The target was the bacterial flagellar protein FlgN.

Target sequence: MKKQWDYGRCVSVLGQEIALFKKISAVQDSVRQAVLAREWADFDWKMAEINQLGMEFSSLEQERAGLFACLIGEKAQNQEETAFYALVARLPEDERRELSGLYRTLKMEAIKTRAMNEAFLNYLGEAKTMAAAYLEAVYPARGGKLYTSKGAEASKDLKSMVFNRHI

Starting nanobody, numbered sequentially along the chain: QVQLQESGGGLEQPGGSLRLSCATSGVISNIHGLGWYRQAPGKQRELVATFVLGPTIDYADFVEGRFTISRDNAKNTVYLQMNGLRPEDTAVYYCHAWAQGDDDGEDIDYWGQGTQVTVSS

Modelled complex:
């Protein structure tokens, strides 16, 4: 079997994805802190960092999909956990256990990142609502657009990155 | 306590048939796979057939349509119908379940004690 070539690289890619989710989670918390502190330049910097991490993750996902296609066939790429567990059931027991463990860890990190993203989006929505209400109370005849830099667009990018895949 | 008990092994002629049964006791939550592995002397244990995440079935390439996995949920039993037996099918056949452990848990493997299948040459 082609186990050693595919196996070692698969372990590496899953490990890198796990590390990347942990980075994304840490940056998400930093973005929240920047909003609280009203440090909009820092907010912009952190949102750019999240976008870069999203591109790195997308690249790793393409590599992982290629590795899985090599092992179980190309048509299994979009079939969730079933394709993964069918794949690893064919491997030697030690490789099956290692990959299954990494896959479980990756799923846990994805859930954590998704939960933090949802909490951040809710917070950002509340912050915009409160700011709009304040401006209307102070300047009722003007109505206002509160500039939050790239908040809404960054939220779209983060949401797309987090919800793009099933592992 | 989860326990797996195989039965139905034995000696057969080439081209013959056997039906293996695996009775499961206890409750297994979050099952990833439930099926059959085999181990010939001097070889690693290898997949034969398994249910994956419910109704999906996966067969090893060497099965070549000769074996059929099925189950009876009312009896908590998984079957392996083995037709067209060959001498290279001689091995100990193990029932296997693997599932995610509780809470933070690592995957858990449950193995039966195995049943010998021997196909004379």

All structures here were computed, so every effect on binding is a prediction rather than a measurement.

The first trial made the edit H32M in the binder's CDR1, and computed binding stayed about level. Histidine had rested against the target's Y85, and methionine did the same. Elsewhere, binder D104 reached target M108 and binder D107 formed a salt bridge with target R96, with no net benefit. The starting design remained the parent, meaning the best design so far and the basis for the next edit.

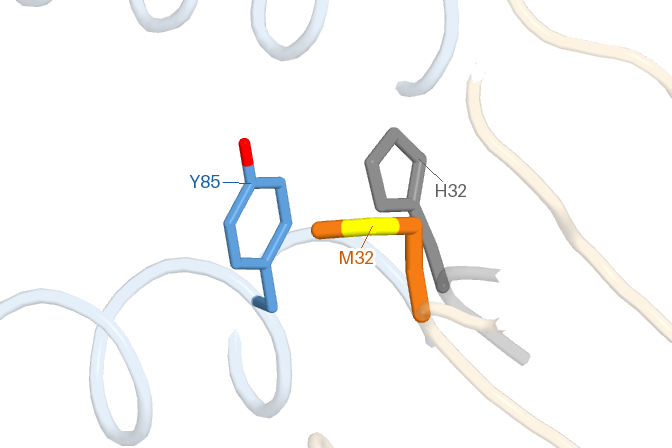
H32M beside target Y85, with the old side chain in gray, the new one in orange and the target's residue in blue. Each close-up shows one of several predicted models, with close polar atoms joined by dashes; the text goes by what most predictions agree on, which may be fewer bonds.

Trial 2 combined D58Y and Y59M in CDR2, and computed binding went down. Binder D58 had formed a salt bridge with target R90, whereas the neutral tyrosine only lay against that arginine. Position 59 also lost its faint contact with R90. Losing the charge pair was a plausible cause, though the two edits were not tested apart. Both were dropped.

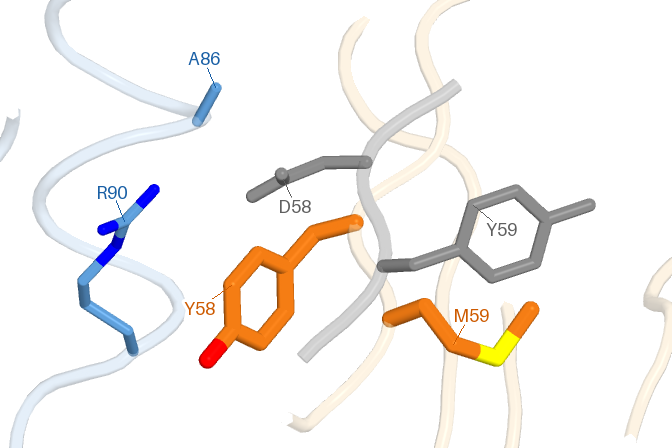
D58Y and Y59M, with target A86 and R90.

Trial 3 paired L53I in CDR2 with G105Q in CDR3, and this was predicted to be damaging. Binder L53 had nestled against target E81, T82 and Y85, while the backbone of G105 had hydrogen-bonded to target R104. The variant could not be placed reliably on the target, so there were no new contacts to interpret and neither edit could be singled out. The parent stayed.

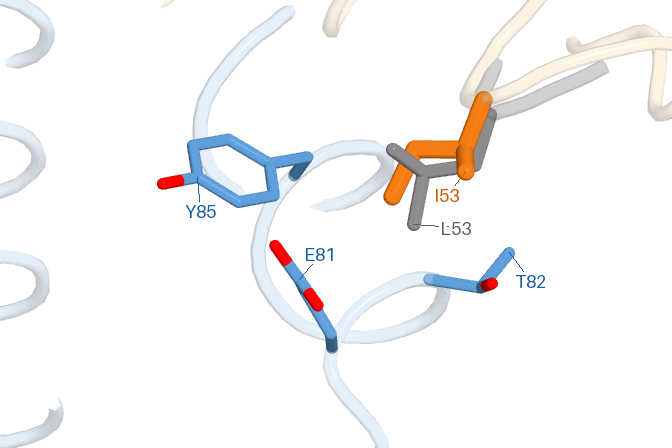
L53I, with target E81, T82 and Y85.

Trial 4 tried G105E alone, which was predicted to be tolerated. The backbone hydrogen bond to target R104 gave way to a glancing contact, and the glutamate formed no salt bridge despite its complementary charge. That hydrogen bond therefore seemed dispensable, but the edit offered no advantage and was not kept.

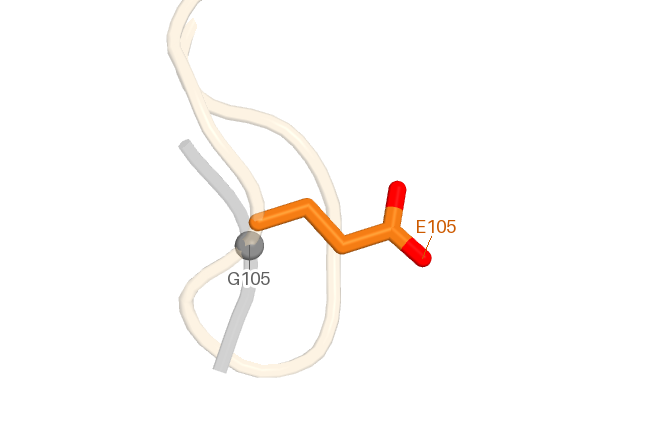
G105E, with no target residue near enough to be drawn.

Trial 5 brought together T56E in CDR2 and D109E in CDR3, and computed binding went up. Position 56 leaned on target T82 both before and after. Binder D109 had formed salt bridges with target R96 and R97; the longer glutamate kept only the one to R96 and came close to the like-charged target E93. Binder D107 also lost its bridge to target R104. These contacts did not explain the gain, and neither edit could be credited alone. Both were carried forward in the new parent.

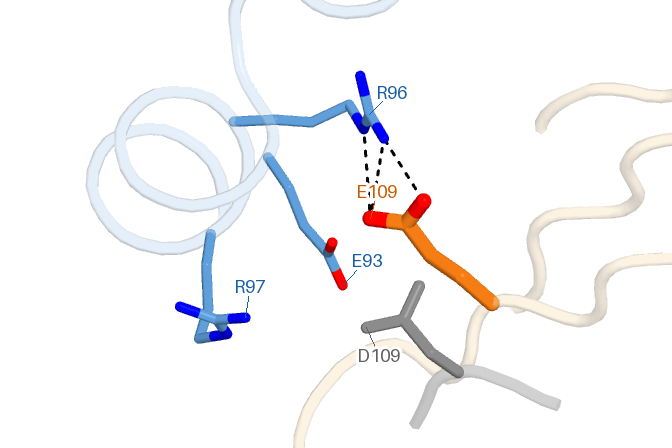
D109E, with target E93, R96 and R97.

In trial 6, the CDR3 edit W98F was predicted to be advantageous. Tryptophan had pressed against target Y85, V88 and R96. Phenylalanine let go of V88 but held the other two, and the binder's framework residue Y37 gained a hydrogen bond to R96. Perhaps the smaller ring preserved the useful aromatic packing while giving that arginine room to settle. This variant became the parent.

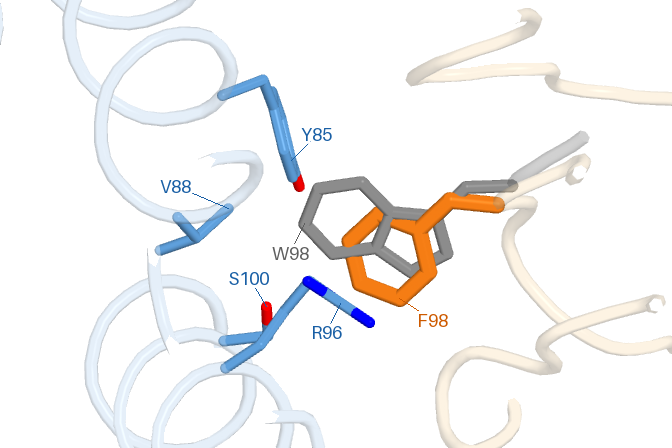
W98F, with target Y85, V88, R96 and S100.

Trial 7 returned to CDR1 with H32K, and computed binding hardly moved. In this parent, H32 both touched target Y85 and hydrogen-bonded to it. Lysine kept the packing and exchanged the hydrogen bond for a salt bridge with target E81, while binder D107 picked up a hydrogen bond to target S100. It looked like an even trade of polar interactions, and histidine stayed.

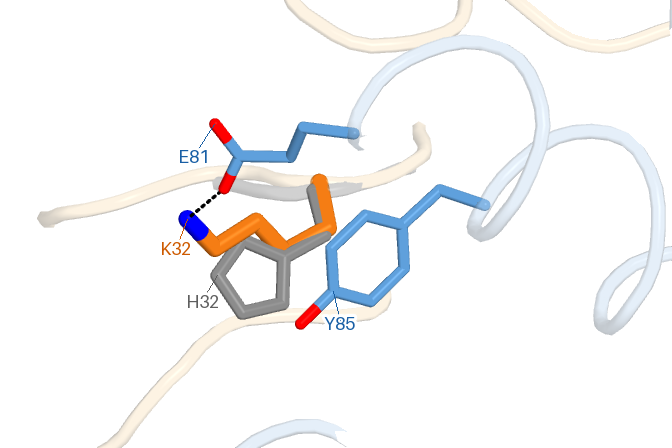
H32K, with target E81 and Y85.

Trial 8 introduced Q100E in CDR3, an edit predicted to be tolerated. Glutamine had only grazed target R104, whereas glutamate lay against it and formed a salt bridge. An exposed charge pair often gains little over the same charges surrounded by water, which may be why this one brought no clear benefit. The parent was unchanged.

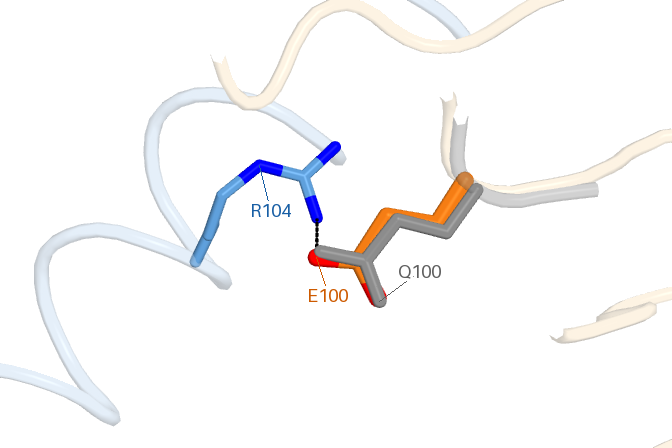
Q100E beside target R104.

With V52F in CDR2, trial 9 saw computed binding go down. Valine had fitted against target T82, Y85 and A86, and phenylalanine lost Y85. The hydrogen bond from binder Y37 to target R96 also disappeared, as did the contact of binder E56 with T82, although binder L47 gained one with target R90. The larger side chain seemed to have shifted the surrounding interface, and valine was retained.

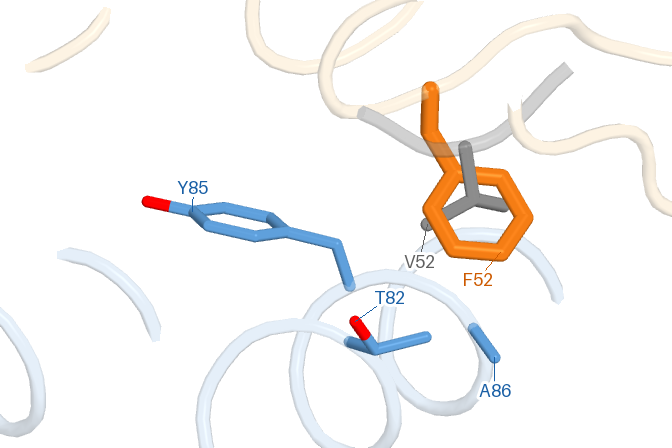
V52F, with target T82, Y85 and A86.

Trial 10 made the CDR3 edit F98E, and computed binding went down sharply. Phenylalanine had sat against target Y85 and R96; with glutamate, no dependable model of the complex emerged. Although an acid might seem a natural partner for R96, the result suggested that this position needed a broad nonpolar face, which both phenylalanine and tryptophan had supplied. The edit was discarded.

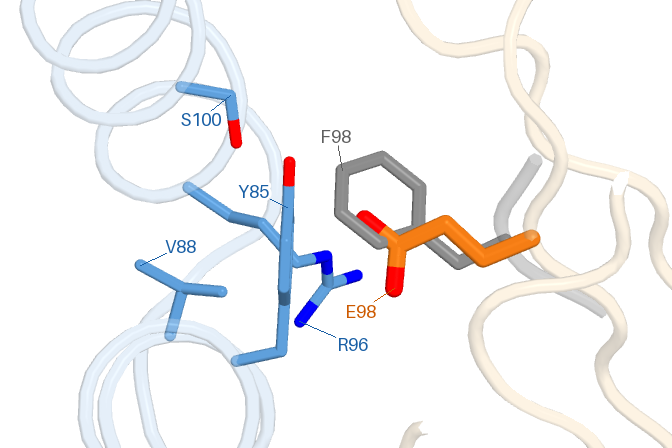
F98E laid onto the parent's pose, with target Y85, V88, R96 and S100.

In trial 11, D107R in CDR3 was predicted to be severely damaging. In the current parent, the aspartate formed a salt bridge with target R104. The variant's position on the target was uncertain, but reversing the charge would plausibly have turned that attraction into repulsion, besides adding bulk. D107 stayed.

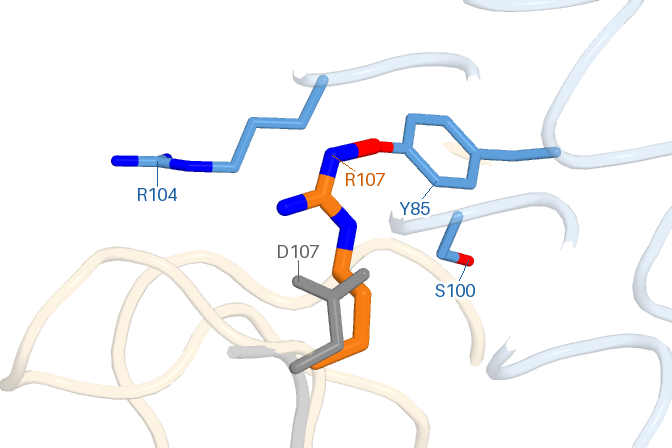
D107R, with target Y85, S100 and R104.

Trial 12 revisited CDR2 with V52Y, and computed binding went down. Tyrosine kept valine's contacts with target T82, Y85 and A86, and binder D107 gained a hydrogen bond to target S100. However, the backbone of binder I57 lost its hydrogen bond to target K75. Both aromatic replacements had now disturbed neighboring contacts, suggesting that a compact side chain suited position 52. The parent kept its valine.

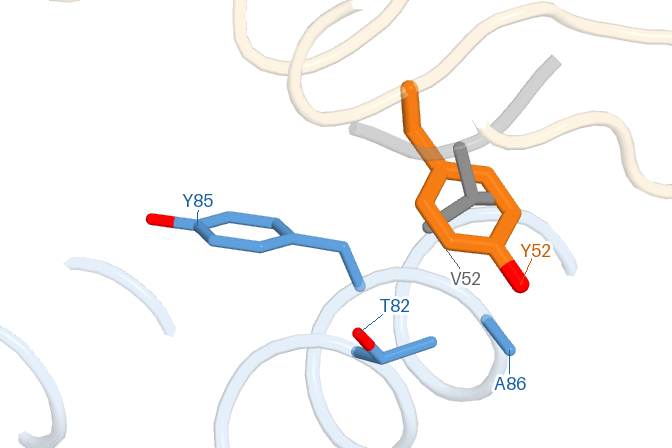
V52Y, with target T82, Y85 and A86.

Trial 13 tested T50Y, also in CDR2, and computed binding went down steeply. Threonine had only brushed target A89, and tyrosine made fuller contact with it. Meanwhile, binder Y37 lost its hydrogen bond to target R96, and binder D58 and E109 lost their packing against target K75 and E93, respectively. The ring may have acted as a wedge, gaining a local contact while loosening others across the site. It was not carried forward.

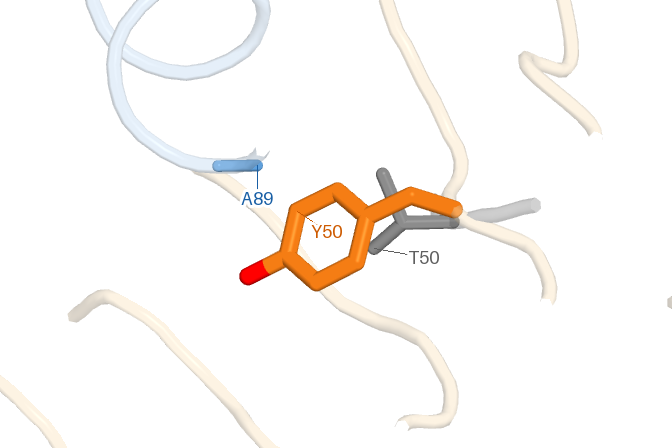
T50Y beside target A89.

Trial 14 made the edit E109R in CDR3, which was predicted to be highly damaging. Glutamate had lain against target E93, despite their like charges, and formed a salt bridge with target R96. Arginine might have paired with E93, but the variant gave no trustworthy binding geometry. Since both aspartate and glutamate had bridged to R96, the target's positive charge probably mattered more here. E109 remained.

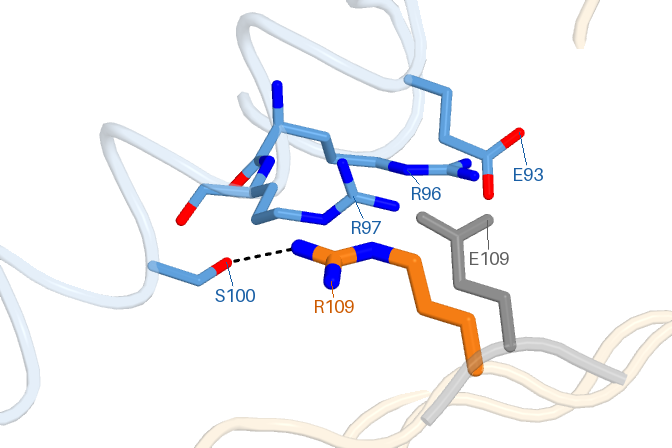
E109R, with target E93, R96, R97 and S100.

Trial 15 placed G33L in CDR1, and computed binding went up. Glycine, having no side chain, had made no lasting contact with the target. Leucine reached target Y85 and A89, with no contacts lost elsewhere. It appeared to fill an empty space with a nonpolar group well matched to an aromatic ring and a methyl group. The edit joined the parent.

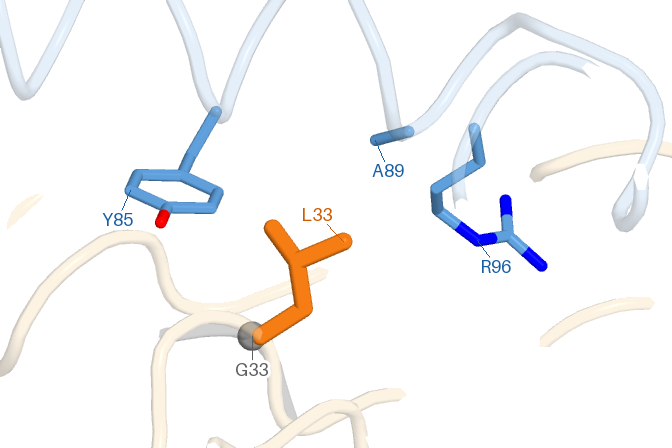
G33L, with target Y85, A89 and R96.

Trial 16 repeated H32K, now next to L33, and computed binding held steady. As before, lysine stayed against target Y85, gave up the hydrogen bond to it and formed a salt bridge with target E81. The new neighbor had apparently not altered the balance of that exchange, and the edit was set aside.

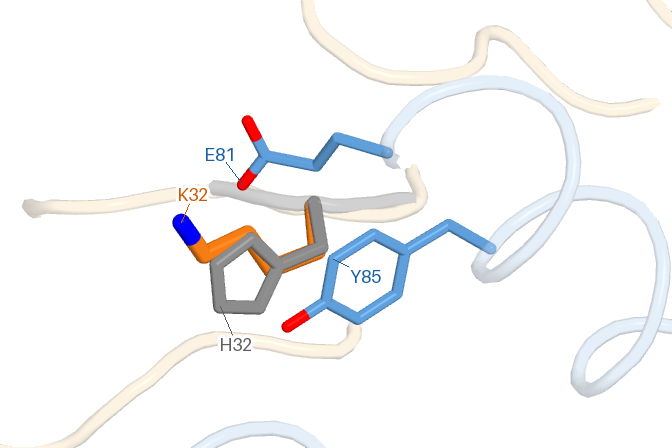
H32K, with target E81 and Y85 drawn alongside.

Trial 17 combined S29Y and H32K in CDR1, and the pair was predicted to be tolerated. Lysine again traded the hydrogen bond to target Y85 for a bridge to target E81 while keeping its packing. Neither serine nor tyrosine at position 29 engaged the target consistently, so the added ring seemed to have nothing to contribute. Neither edit was adopted.

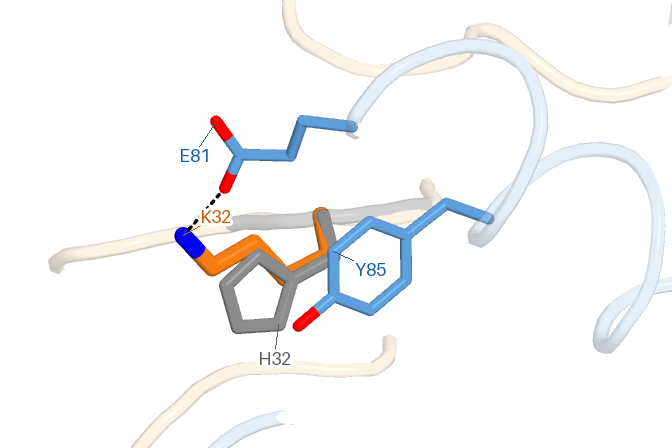
The H32K edit of trial 17, with target E81 and Y85.

Trial 18 made the CDR3 edit D104T, and computed binding was essentially unchanged. Neither aspartate nor threonine held a stable contact with the target, which probably explained why this charge could be removed at no clear cost. The parent stayed as it was.

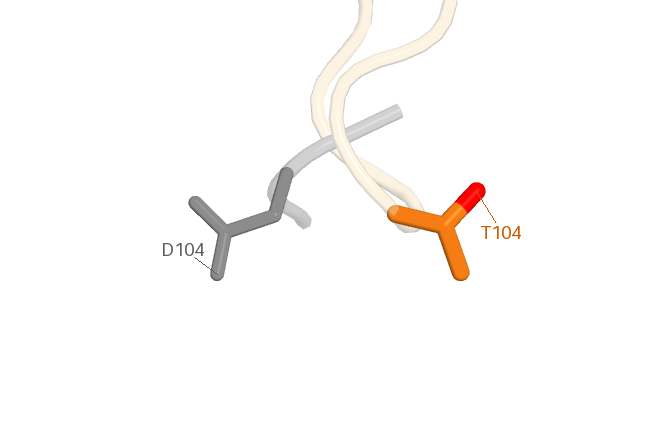
D104T, with no target residue close enough to be shown.

The best design overall was therefore the one from trial 15, carrying G33L, T56E, W98F and D109E. Its computed binding was far above that of the starting nanobody, and its interface was modeled with confidence.

Final sequence: QVQLQESGGGLEQPGGSLRLSCATSGVISNIHLLGWYRQAPGKQRELVATFVLGPEIDYADFVEGRFTISRDNAKNTVYLQMNGLRPEDTAVYYCHAFAQGDDDGEDIEYWGQGTQVTVSS

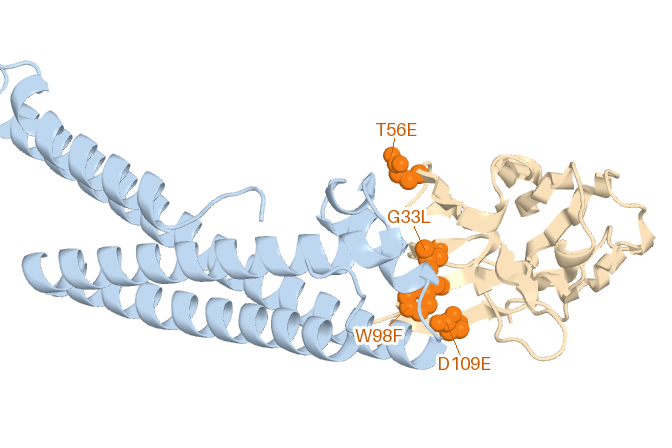
The whole final complex, with the target in pale blue, the binder in pale orange and the side chains that differ from the start as orange spheres.

So what did this helical surface of FlgN want from a binder? The predictions favored a closely fitted, mostly nonpolar patch around target Y85, A86 and A89. On the binder, that meant leucine rather than glycine at 33, a compact valine at 52, and an aromatic ring at 98, where phenylalanine did better than tryptophan. Binder L53 and the framework residues L47 and Y37 also lined this patch, with Y37 hydrogen-bonding to target R96 and the backbone of A89, though none of these was tested alone.

Around the patch, the predictions favored acidic binder residues facing the target's arginines: D58 with R90, D107 with R104, and E109 with R96. Glutamate at 109 was favored together with glutamate at 56, so their separate worth remained unknown. There was more freedom at binder position 32, where histidine, methionine and lysine all rested against target Y85, and in the single edits at 100, 104 and 105. New salt bridges from 32 or 100 brought no clear predicted gain.

What the predictions argued against most strongly was arginine at binder positions 107 or 109, an acid in place of the ring at 98, and tyrosine at 50. They also disfavored aromatic rings at 52 and the paired edits D58Y with Y59M and L53I with G105Q. Added nonpolar bulk was favored where it seemed to fill an open space and left the surrounding contacts intact.